# A nanobody against dihydrofolate reductase, one side chain at a time

The surface this nanobody covers on an actinomycete dihydrofolate reductase is made of several loops and the edges of neighboring helices. Charged side chains line one side of it, and a largely hydrophobic pocket opens on the other.

The target sequence: MPTHVRLVWAQGNDVAGKGAAIGRDNTIPWRVPEDLARFKELTLGHPVIMGRKTWDSLPPRFRPLPGRTNIVVTRNPDWSAEGALVARSVDAALALADDDSVSVIGGGEIYRAAMEHATELCVTEIDVDVEEADAFAPGIGPEWTVAEAGEWQTSTTGIRYRFVDHTR

The starting nanobody: QVQLQESGGGLVQPGGSLRLSCAASGSTSGIGVMGWYRQPPGKQREWVATITRDGEAKYADSVKGRFAISRDNAKNTVYLQMNDLKPEDTAVYYCNAYFRLADSWGQGTQVTVSS

Computed backbone of the complex, before any changes:
Amino acid sequence: MPTHVRLVWAQGNDVAGKGAAIGRDNTIPWRVPEDLARFKELTLGHPVIMGRKTWDSLPPRFRPLPGRTNIVVTRNPDWSAEGALVARSVDAALALADDDSVSVIGGGEIYRAAMEHATELCVTEIDVDVEEADAFAPGIGPEWTVAEAGEWQTSTTGIRYRFVDHTR
Amino acid sequence: QVQLQESGGGLVQPGGSLRLSCAASGSTSGIGVMGWYRQPPGKQREWVATITRDGEAKYADSVKGRFAISRDNAKNTVYLQMNDLKPEDTAVYYCNAYFRLADSWGQGTQVTVSS
């Protein structure tokens, strides 16, 4: 069982105020290449846990994500994919992880199911207003402490962002 | 696989116009933001414009008011209308498609603005 469970996501500002936006229409409504680089830095060399929808959203050359054991959570007993380990729950996925450190990479249902196991939240805050967001980050409760808040930076795409790490 | 195919580059006089196209094919269902970057001679690649799936466009300051990005989601194609071209717009123009946790790049198309 991993002792370090890291949830990794990027979030924008939900215009409707429903939460922190992580998606719209099964896509990411911003481009921040620095977030892709951060994601790779955080996850490379350790298992990643994701839902089936997140797996399906990857371009084929990144199914599986290279240099990482890919574990896909689905309740569908008939689902399989080359390059993925399959688990029926987050608990089962954590049991399959053969590493002390593991990253949970989405989507929203998988983040929420993994929250009780999480030791670290690695959040990228993207200063983009998202209209009609339909996927949201899990709530971050008061038991979480901001361990590090990076300075706001300007992406090569003109978008402001920062990295915020939470621990408990 | 996602493949991005640029077209529409070429040689044009200062003040002229060009329209670039980039068609995405293959497994395109996860494409969110599409955009254009350029690499001027001897310089690093720089951002030009991006457009969201719902049509919200953003531009680098150097091209605002002269360039217009648009996209046709049914064709998975992004366009860059370049007006009032200047010699400093000379570059290889690259198309980008942004996925969750990854991106894809085209091979580039040369734009040369020469008097």

Numbering runs sequentially along each chain, with no antibody scheme. The nanobody's CDR3 loop reaches toward the target's Ile28, Phe39, Leu58 and Ile105, while CDR2 meets Arg24 and Asp25. Between them, CDR1, CDR3 and the framework gather around the target's Arg31.

Each design adds mutations to the current lead, the best design so far. All structures and binding changes here come from computation, with nothing measured in the lab.

## Around the target's Arg31

The first design carries Asp103Trp and is predicted to bind more weakly than the current lead. The binder's Asp103 forms a salt bridge with the target's Arg31, and with tryptophan the complex has no reliable placement. Trading a complementary charge for a bulky, neutral ring is the likely cost.

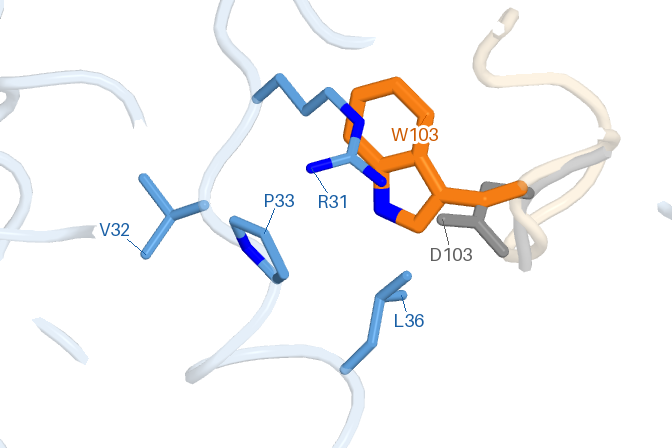
Asp103Trp, overlaid on the earlier pose near the target's Arg31 and Leu36, with the old side chain gray, the new one orange and target residues blue. Each close-up shows one of several predicted models, with close polar atoms joined by dashes; some don't hold up in repeat predictions, and the text doesn't count them.

## CDR1 and the loop around Thr27

With Ser29Arg, the nanobody roughly matches the current lead in predicted binding. Serine only grazes the target's Thr27, and the longer arginine brushes Asn26 and Asp56 instead. Nearness to an aspartate produces no salt bridge here, and the starting design remains the lead.

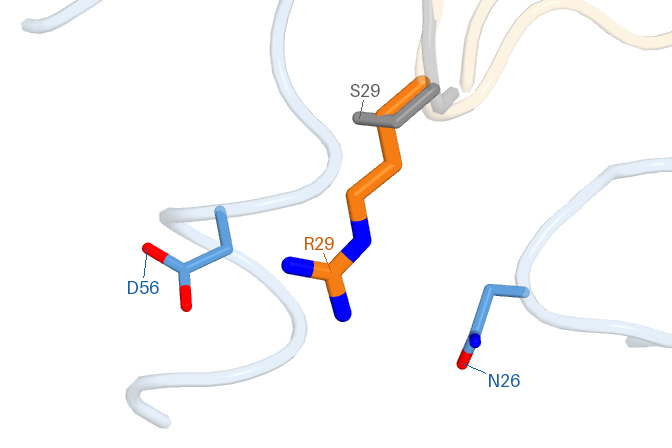
Ser29Arg beside the target's Asn26 and Asp56.

Gly32Glu appears unfavorable to modelled binding. The binder's glycine lies lightly against the target's Thr27 and Ile28, and the variant has no dependable pose. There may be too little room for a long, charged side chain.

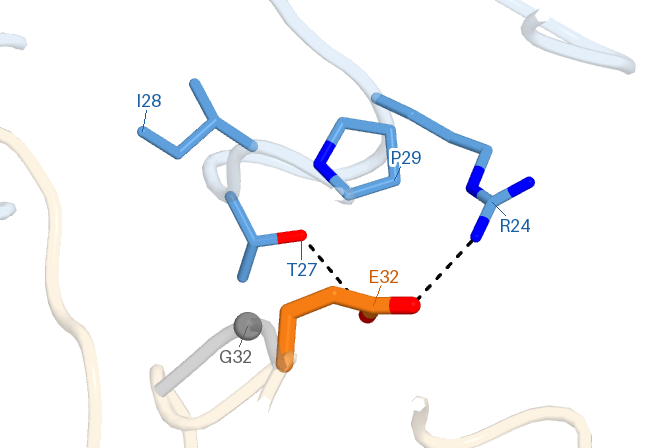
Gly32Glu with the target's Arg24, Thr27, Ile28 and Pro29.

The outcome of Gly30Pro is a predicted loss. This glycine makes only glancing contact with the target's Thr27 and Ser57, yet with proline the placement becomes uncertain. Those contacts explain little, so the cause may lie in proline's restriction of the backbone.

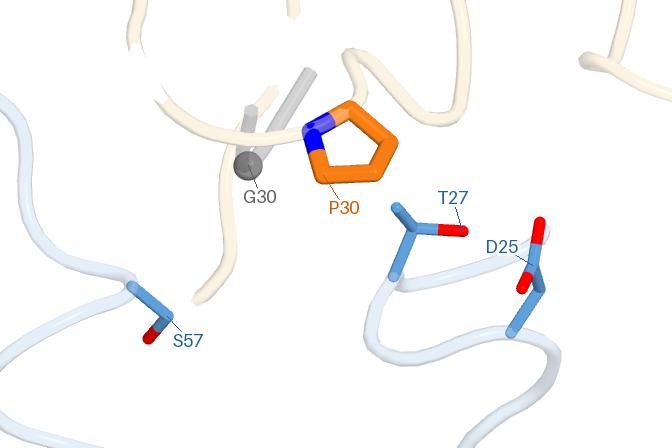
Gly30Pro, overlaid on the earlier pose near the target's Asp25, Thr27 and Ser57.

## CDR3 and its CDR1 neighbors

Next comes Tyr98Asp, which is expected to bind less tightly than the current lead. The binder's tyrosine rests against the target's Ile28, Trp30 and Arg31 and hydrogen bonds to the backbone of Val32. Aspartate yields no trustworthy pose. Although an arginine is nearby, a charge may be costly in this partly hydrophobic spot.

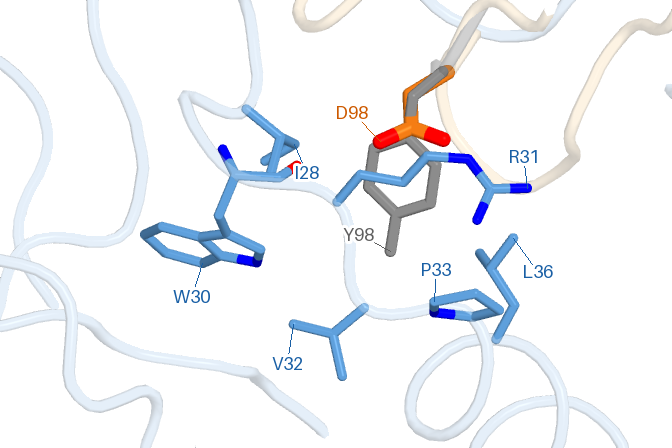
Tyr98Asp, overlaid on the earlier pose among the target's Ile28, Trp30, Arg31 and Val32.

The nanobody carrying Leu101Pro underperforms the current lead in the prediction. Leucine sits against the target's Phe39, Leu58 and Ile105, while the proline variant cannot be placed with confidence. Proline probably reaches less far into this greasy pocket, and it may also bend CDR3.

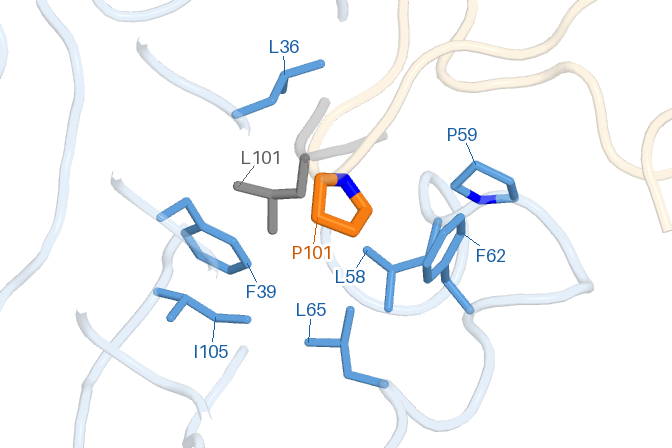
Leu101Pro with the target's Phe39, Leu58 and Ile105.

Gly32Pro seems to work against predicted binding. Glycine's faint contacts with the target's Thr27 and Ile28 again give way to an unresolved pose. Since glutamate and proline both fare worse, the position may need glycine's small size or its backbone freedom.

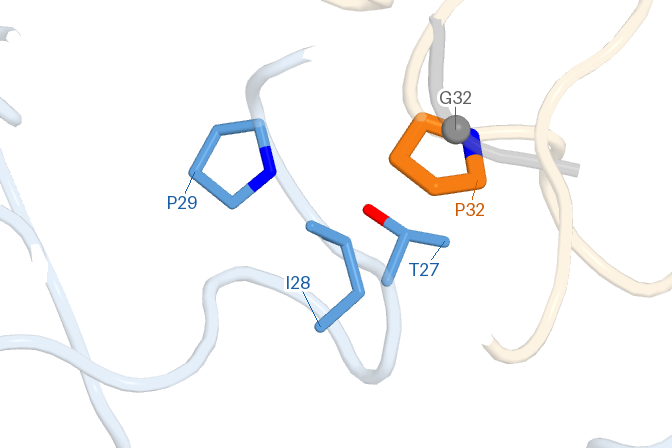
Gly32Pro, overlaid on the earlier pose near the target's Thr27, Ile28 and Pro29.

For Phe99Leu, the computed result is a drop in binding. The binder's phenylalanine lies against the target's Pro59, and leucine leaves the arrangement in doubt. Aromatic rings stack well on proline, so a flat face may matter more here than hydrophobicity alone.

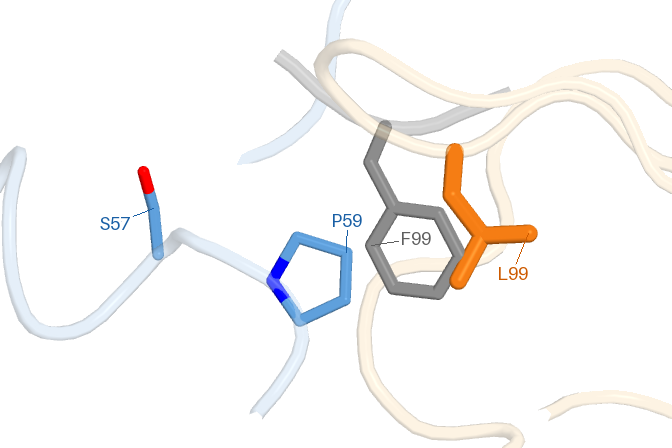
Phe99Leu beside the target's Ser57 and Pro59.

Gly30Val, Phe99Ile, Leu101Ile and Ala102Asp arrive together, and this design is predicted to bind more weakly than the current lead. No clear pose emerges. The set removes a CDR1 glycine and the ring on the target's Pro59, reshapes the residue in the pocket, and puts a charge where alanine meets the target's Pro59 and Phe62. Any of these could be responsible.

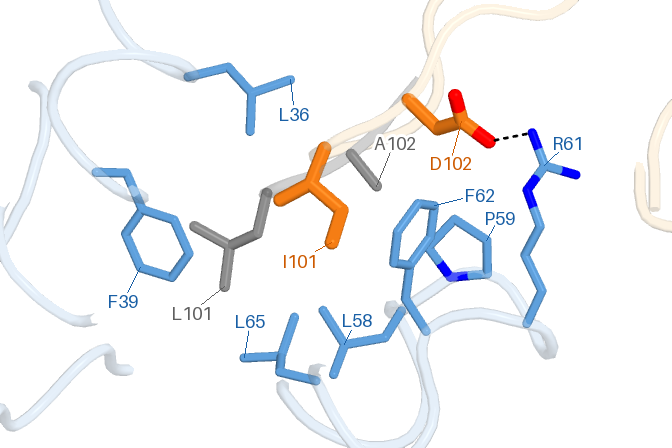
Leu101Ile and Ala102Asp with the target's Phe39, Leu58, Pro59 and Phe62.

## The hydrophobic pocket and the CDR2 edge

A design combining Thr52Asp, Arg100Ile, Leu101Phe and Ala102Val outperforms the current lead in modelled binding. The binder's Arg100 had touched the target's Ile28 and Thr54 and hydrogen bonded to Tyr111 and the Ile105 backbone. Isoleucine gives up those bonds and nestles against Ile28, Ser57 and Leu58. Phe101 keeps leucine's partners and adds the target's Thr54 and Leu65, while Val102 stays on Pro59 and Phe62.

In CDR2, Thr52 had skimmed the target's Pro29, and Asp52 finds no consistent partner. The binder's Arg53 also loses its salt bridge to the target's Asp25. Fuller hydrophobic packing plausibly outweighs the lost polar contacts, though no single mutation can take the credit. All four carry forward in the new lead.

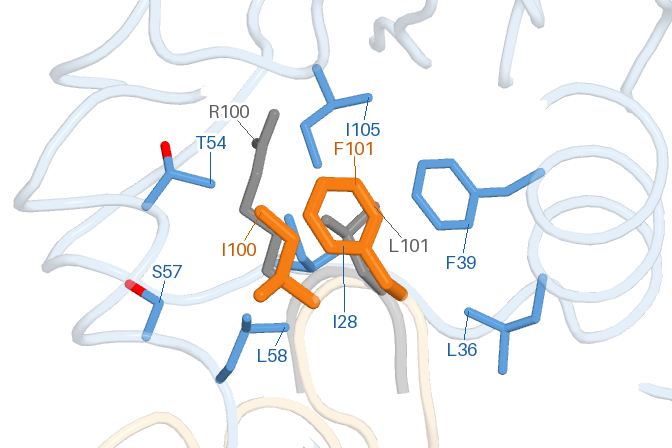
Leu101Phe and Arg100Ile among the target's Ile28, Phe39, Thr54, Leu58 and Ile105.

Taken together, Val33Thr, Ile100Arg, Phe101Leu and Val102Ala look unfavorable to predicted binding. They restore the original CDR3 and put a hydroxyl where the binder's Val33 meets the target's Trp30 and Arg31. The pose becomes unreliable. That fits a preference for the more hydrophobic CDR3, but Val33Thr may share the blame.

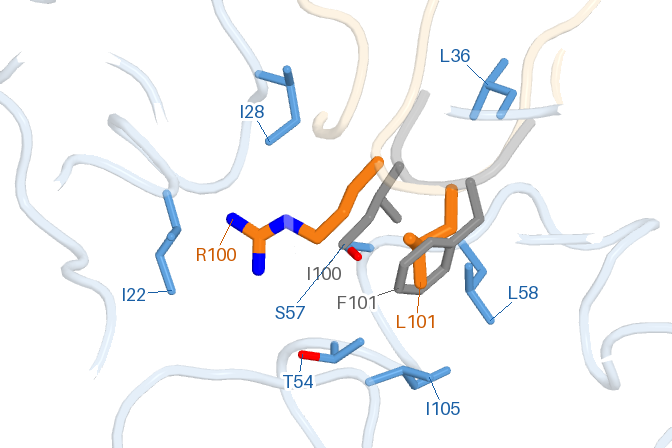
Phe101Leu and Ile100Arg with the target's Ile28, Thr54, Leu58 and Ile105.

## CDR1 and CDR2 along Thr27 to Arg31

The outcome of Ile31Lys is a large predicted loss. The binder's Ile31 hardly reaches the target's Thr27, so its contacts do not account for a drop this big or for the lack of a settled pose. Isoleucine may instead support CDR1 from within, a job that a charged lysine would do poorly.

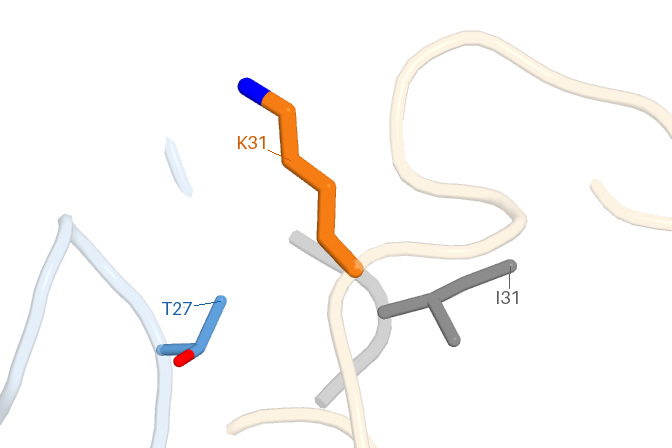
Ile31Lys near the target's Thr27.

With Val33Gly, the nanobody is expected to bind more weakly than the current lead. Valine presses against the target's Trp30 and Arg31, and the glycine variant finds no convincing position. Removing the side chain presumably leaves a gap against that loop.

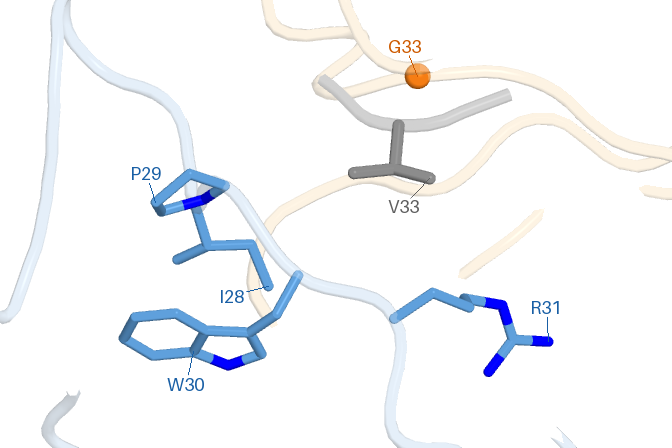
Val33Gly beside the target's Ile28, Pro29, Trp30 and Arg31.

The design carrying Arg53Pro falls short of the current lead in computed binding. In the lead, the binder's Arg53 lies along the target's Thr27, and with proline the docking is uncertain. Losing that contact, distorting the CDR2 turn, or both could explain it.

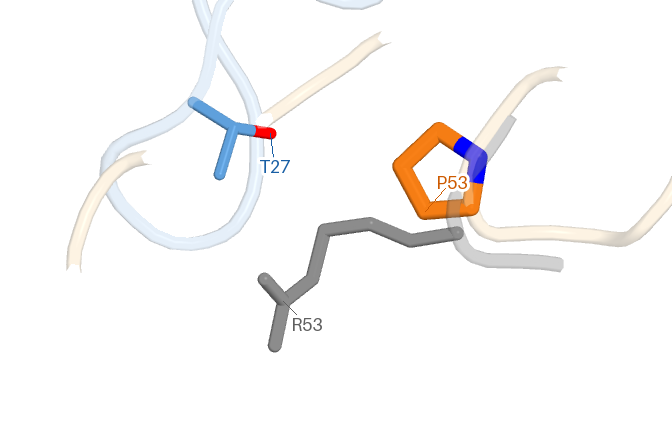
Arg53Pro next to the target's Thr27.

## Across the binding loops

Ser27Asn, Val33Phe, Phe99Met and Phe101Asn together appear strongly unfavorable to predicted binding, and no credible pose remains. In the lead, Ser27 touches the target's Pro60, Val33 its Trp30 and Arg31, and Phe99 its Pro59, while Phe101 fills the pocket. A polar asparagine in that hydrophobic space is a natural suspect, but the four effects cannot be separated.

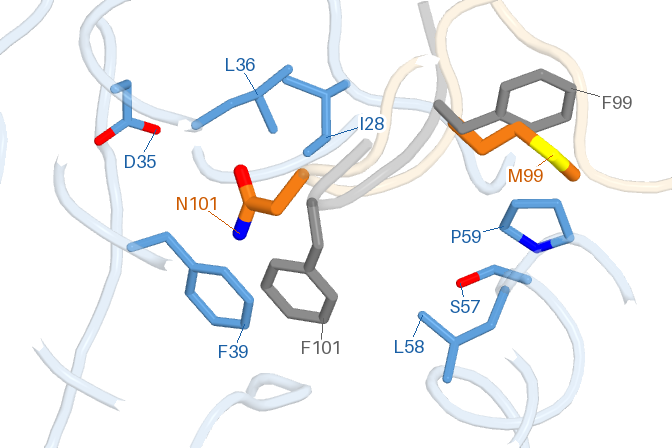
Phe101Asn and Phe99Met with the target's Leu36, Phe39, Leu58 and Pro59.

The outcome of Tyr98Ser is a large improvement in predicted binding. In the current lead, the binder's tyrosine contacts the target's Ile28, Trp30, Arg31, Val32 and Leu36 and hydrogen bonds to the Val32 backbone. Serine engages only Arg31, through packing and a hydrogen bond.

Broader contact is not always better: the ring may have crowded a CDR3 that now also holds Phe101. Aspartate is small too and fared worse, so neutrality may matter, though it was tried with the original CDR3. Ser98 joins the lead.

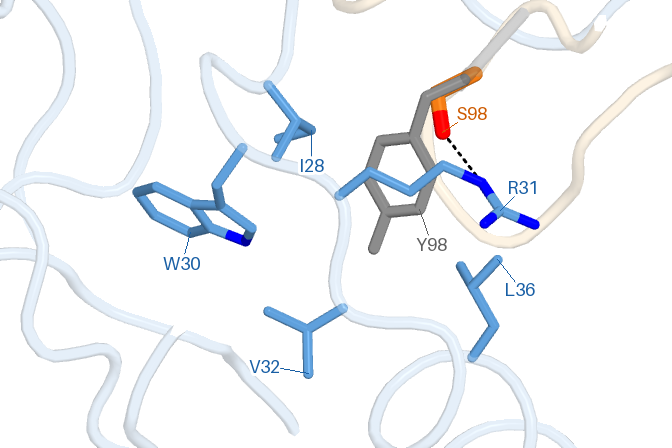
Tyr98Ser among the target's Ile28, Trp30, Arg31, Val32 and Leu36.

## CDR2 at the target's Arg24

Asp54Leu gives a design predicted to bind far more strongly than the current lead. The binder's Asp54 forms a salt bridge with the target's Arg24, whereas leucine packs against Arg24 and Glu132. The binder's Asp52 now takes over the salt bridge, and Arg53 regains its own with the target's Asp25, although Ser98 loses its hydrogen bond to Arg31.

A reasonable reading is that leucine removes a negative charge near both Asp52 and the target's Glu132, letting the remaining charges pair more cleanly. The mutation is kept.

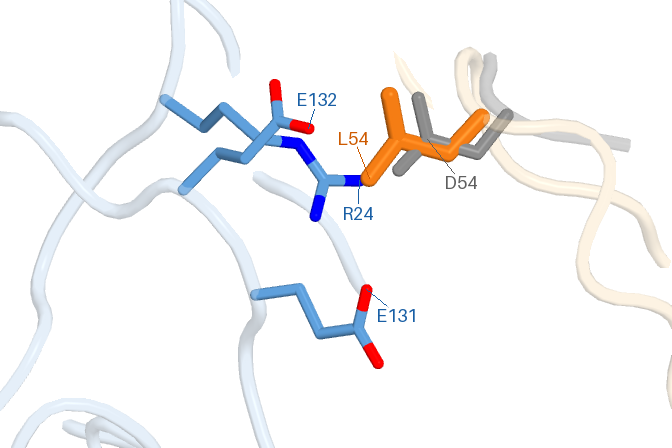
Asp54Leu with the target's Arg24, Glu131 and Glu132.

## What the target asks of a binder

That design is the best overall, with a confidently modelled interface and far better predicted binding than the start. It carries Thr52Asp, Asp54Leu, Tyr98Ser, Arg100Ile, Leu101Phe and Ala102Val.

Its sequence: QVQLQESGGGLVQPGGSLRLSCAASGSTSGIGVMGWYRQPPGKQREWVATIDRLGEAKYADSVKGRFAISRDNAKNTVYLQMNDLKPEDTAVYYCNASFIFVDSWGQGTQVTVSS

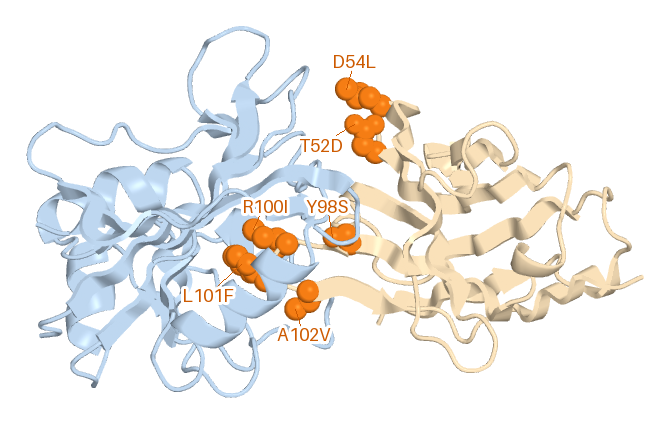
The final complex, with the target pale blue, the binder pale orange and the side chains that differ from the start as orange spheres.

The predictions favor a hydrophobic CDR3 tip. The binder's Phe101 meets the target's Phe39, Thr54 and Ile105, Ile100 lies against Ile28 and Leu58, and Val102 covers Pro59 and Phe62, a trio supported as a group. Position 99 seems to want an aromatic ring on the target's Pro59.

Around the target's Arg31, they favor a small, neutral serine at binder position 98, valine at 33 and a negative charge at 103, with hydrogen bonds from the unmutated Tyr37 and Asn96. In CDR2, they favor Asp52 opposite the target's Arg24, Arg53 opposite Asp25 and a nonpolar leucine at 54. The framework's Trp47, also never varied, rests on the target's Thr156 to Gly158.

The predictions argue against proline at binder positions 30, 32, 53 and 101, and against lysine at 31, glutamate at 32 or aspartate at 98. Even with little target contact, CDR1's Gly30, Ile31 and Gly32 look best left in place.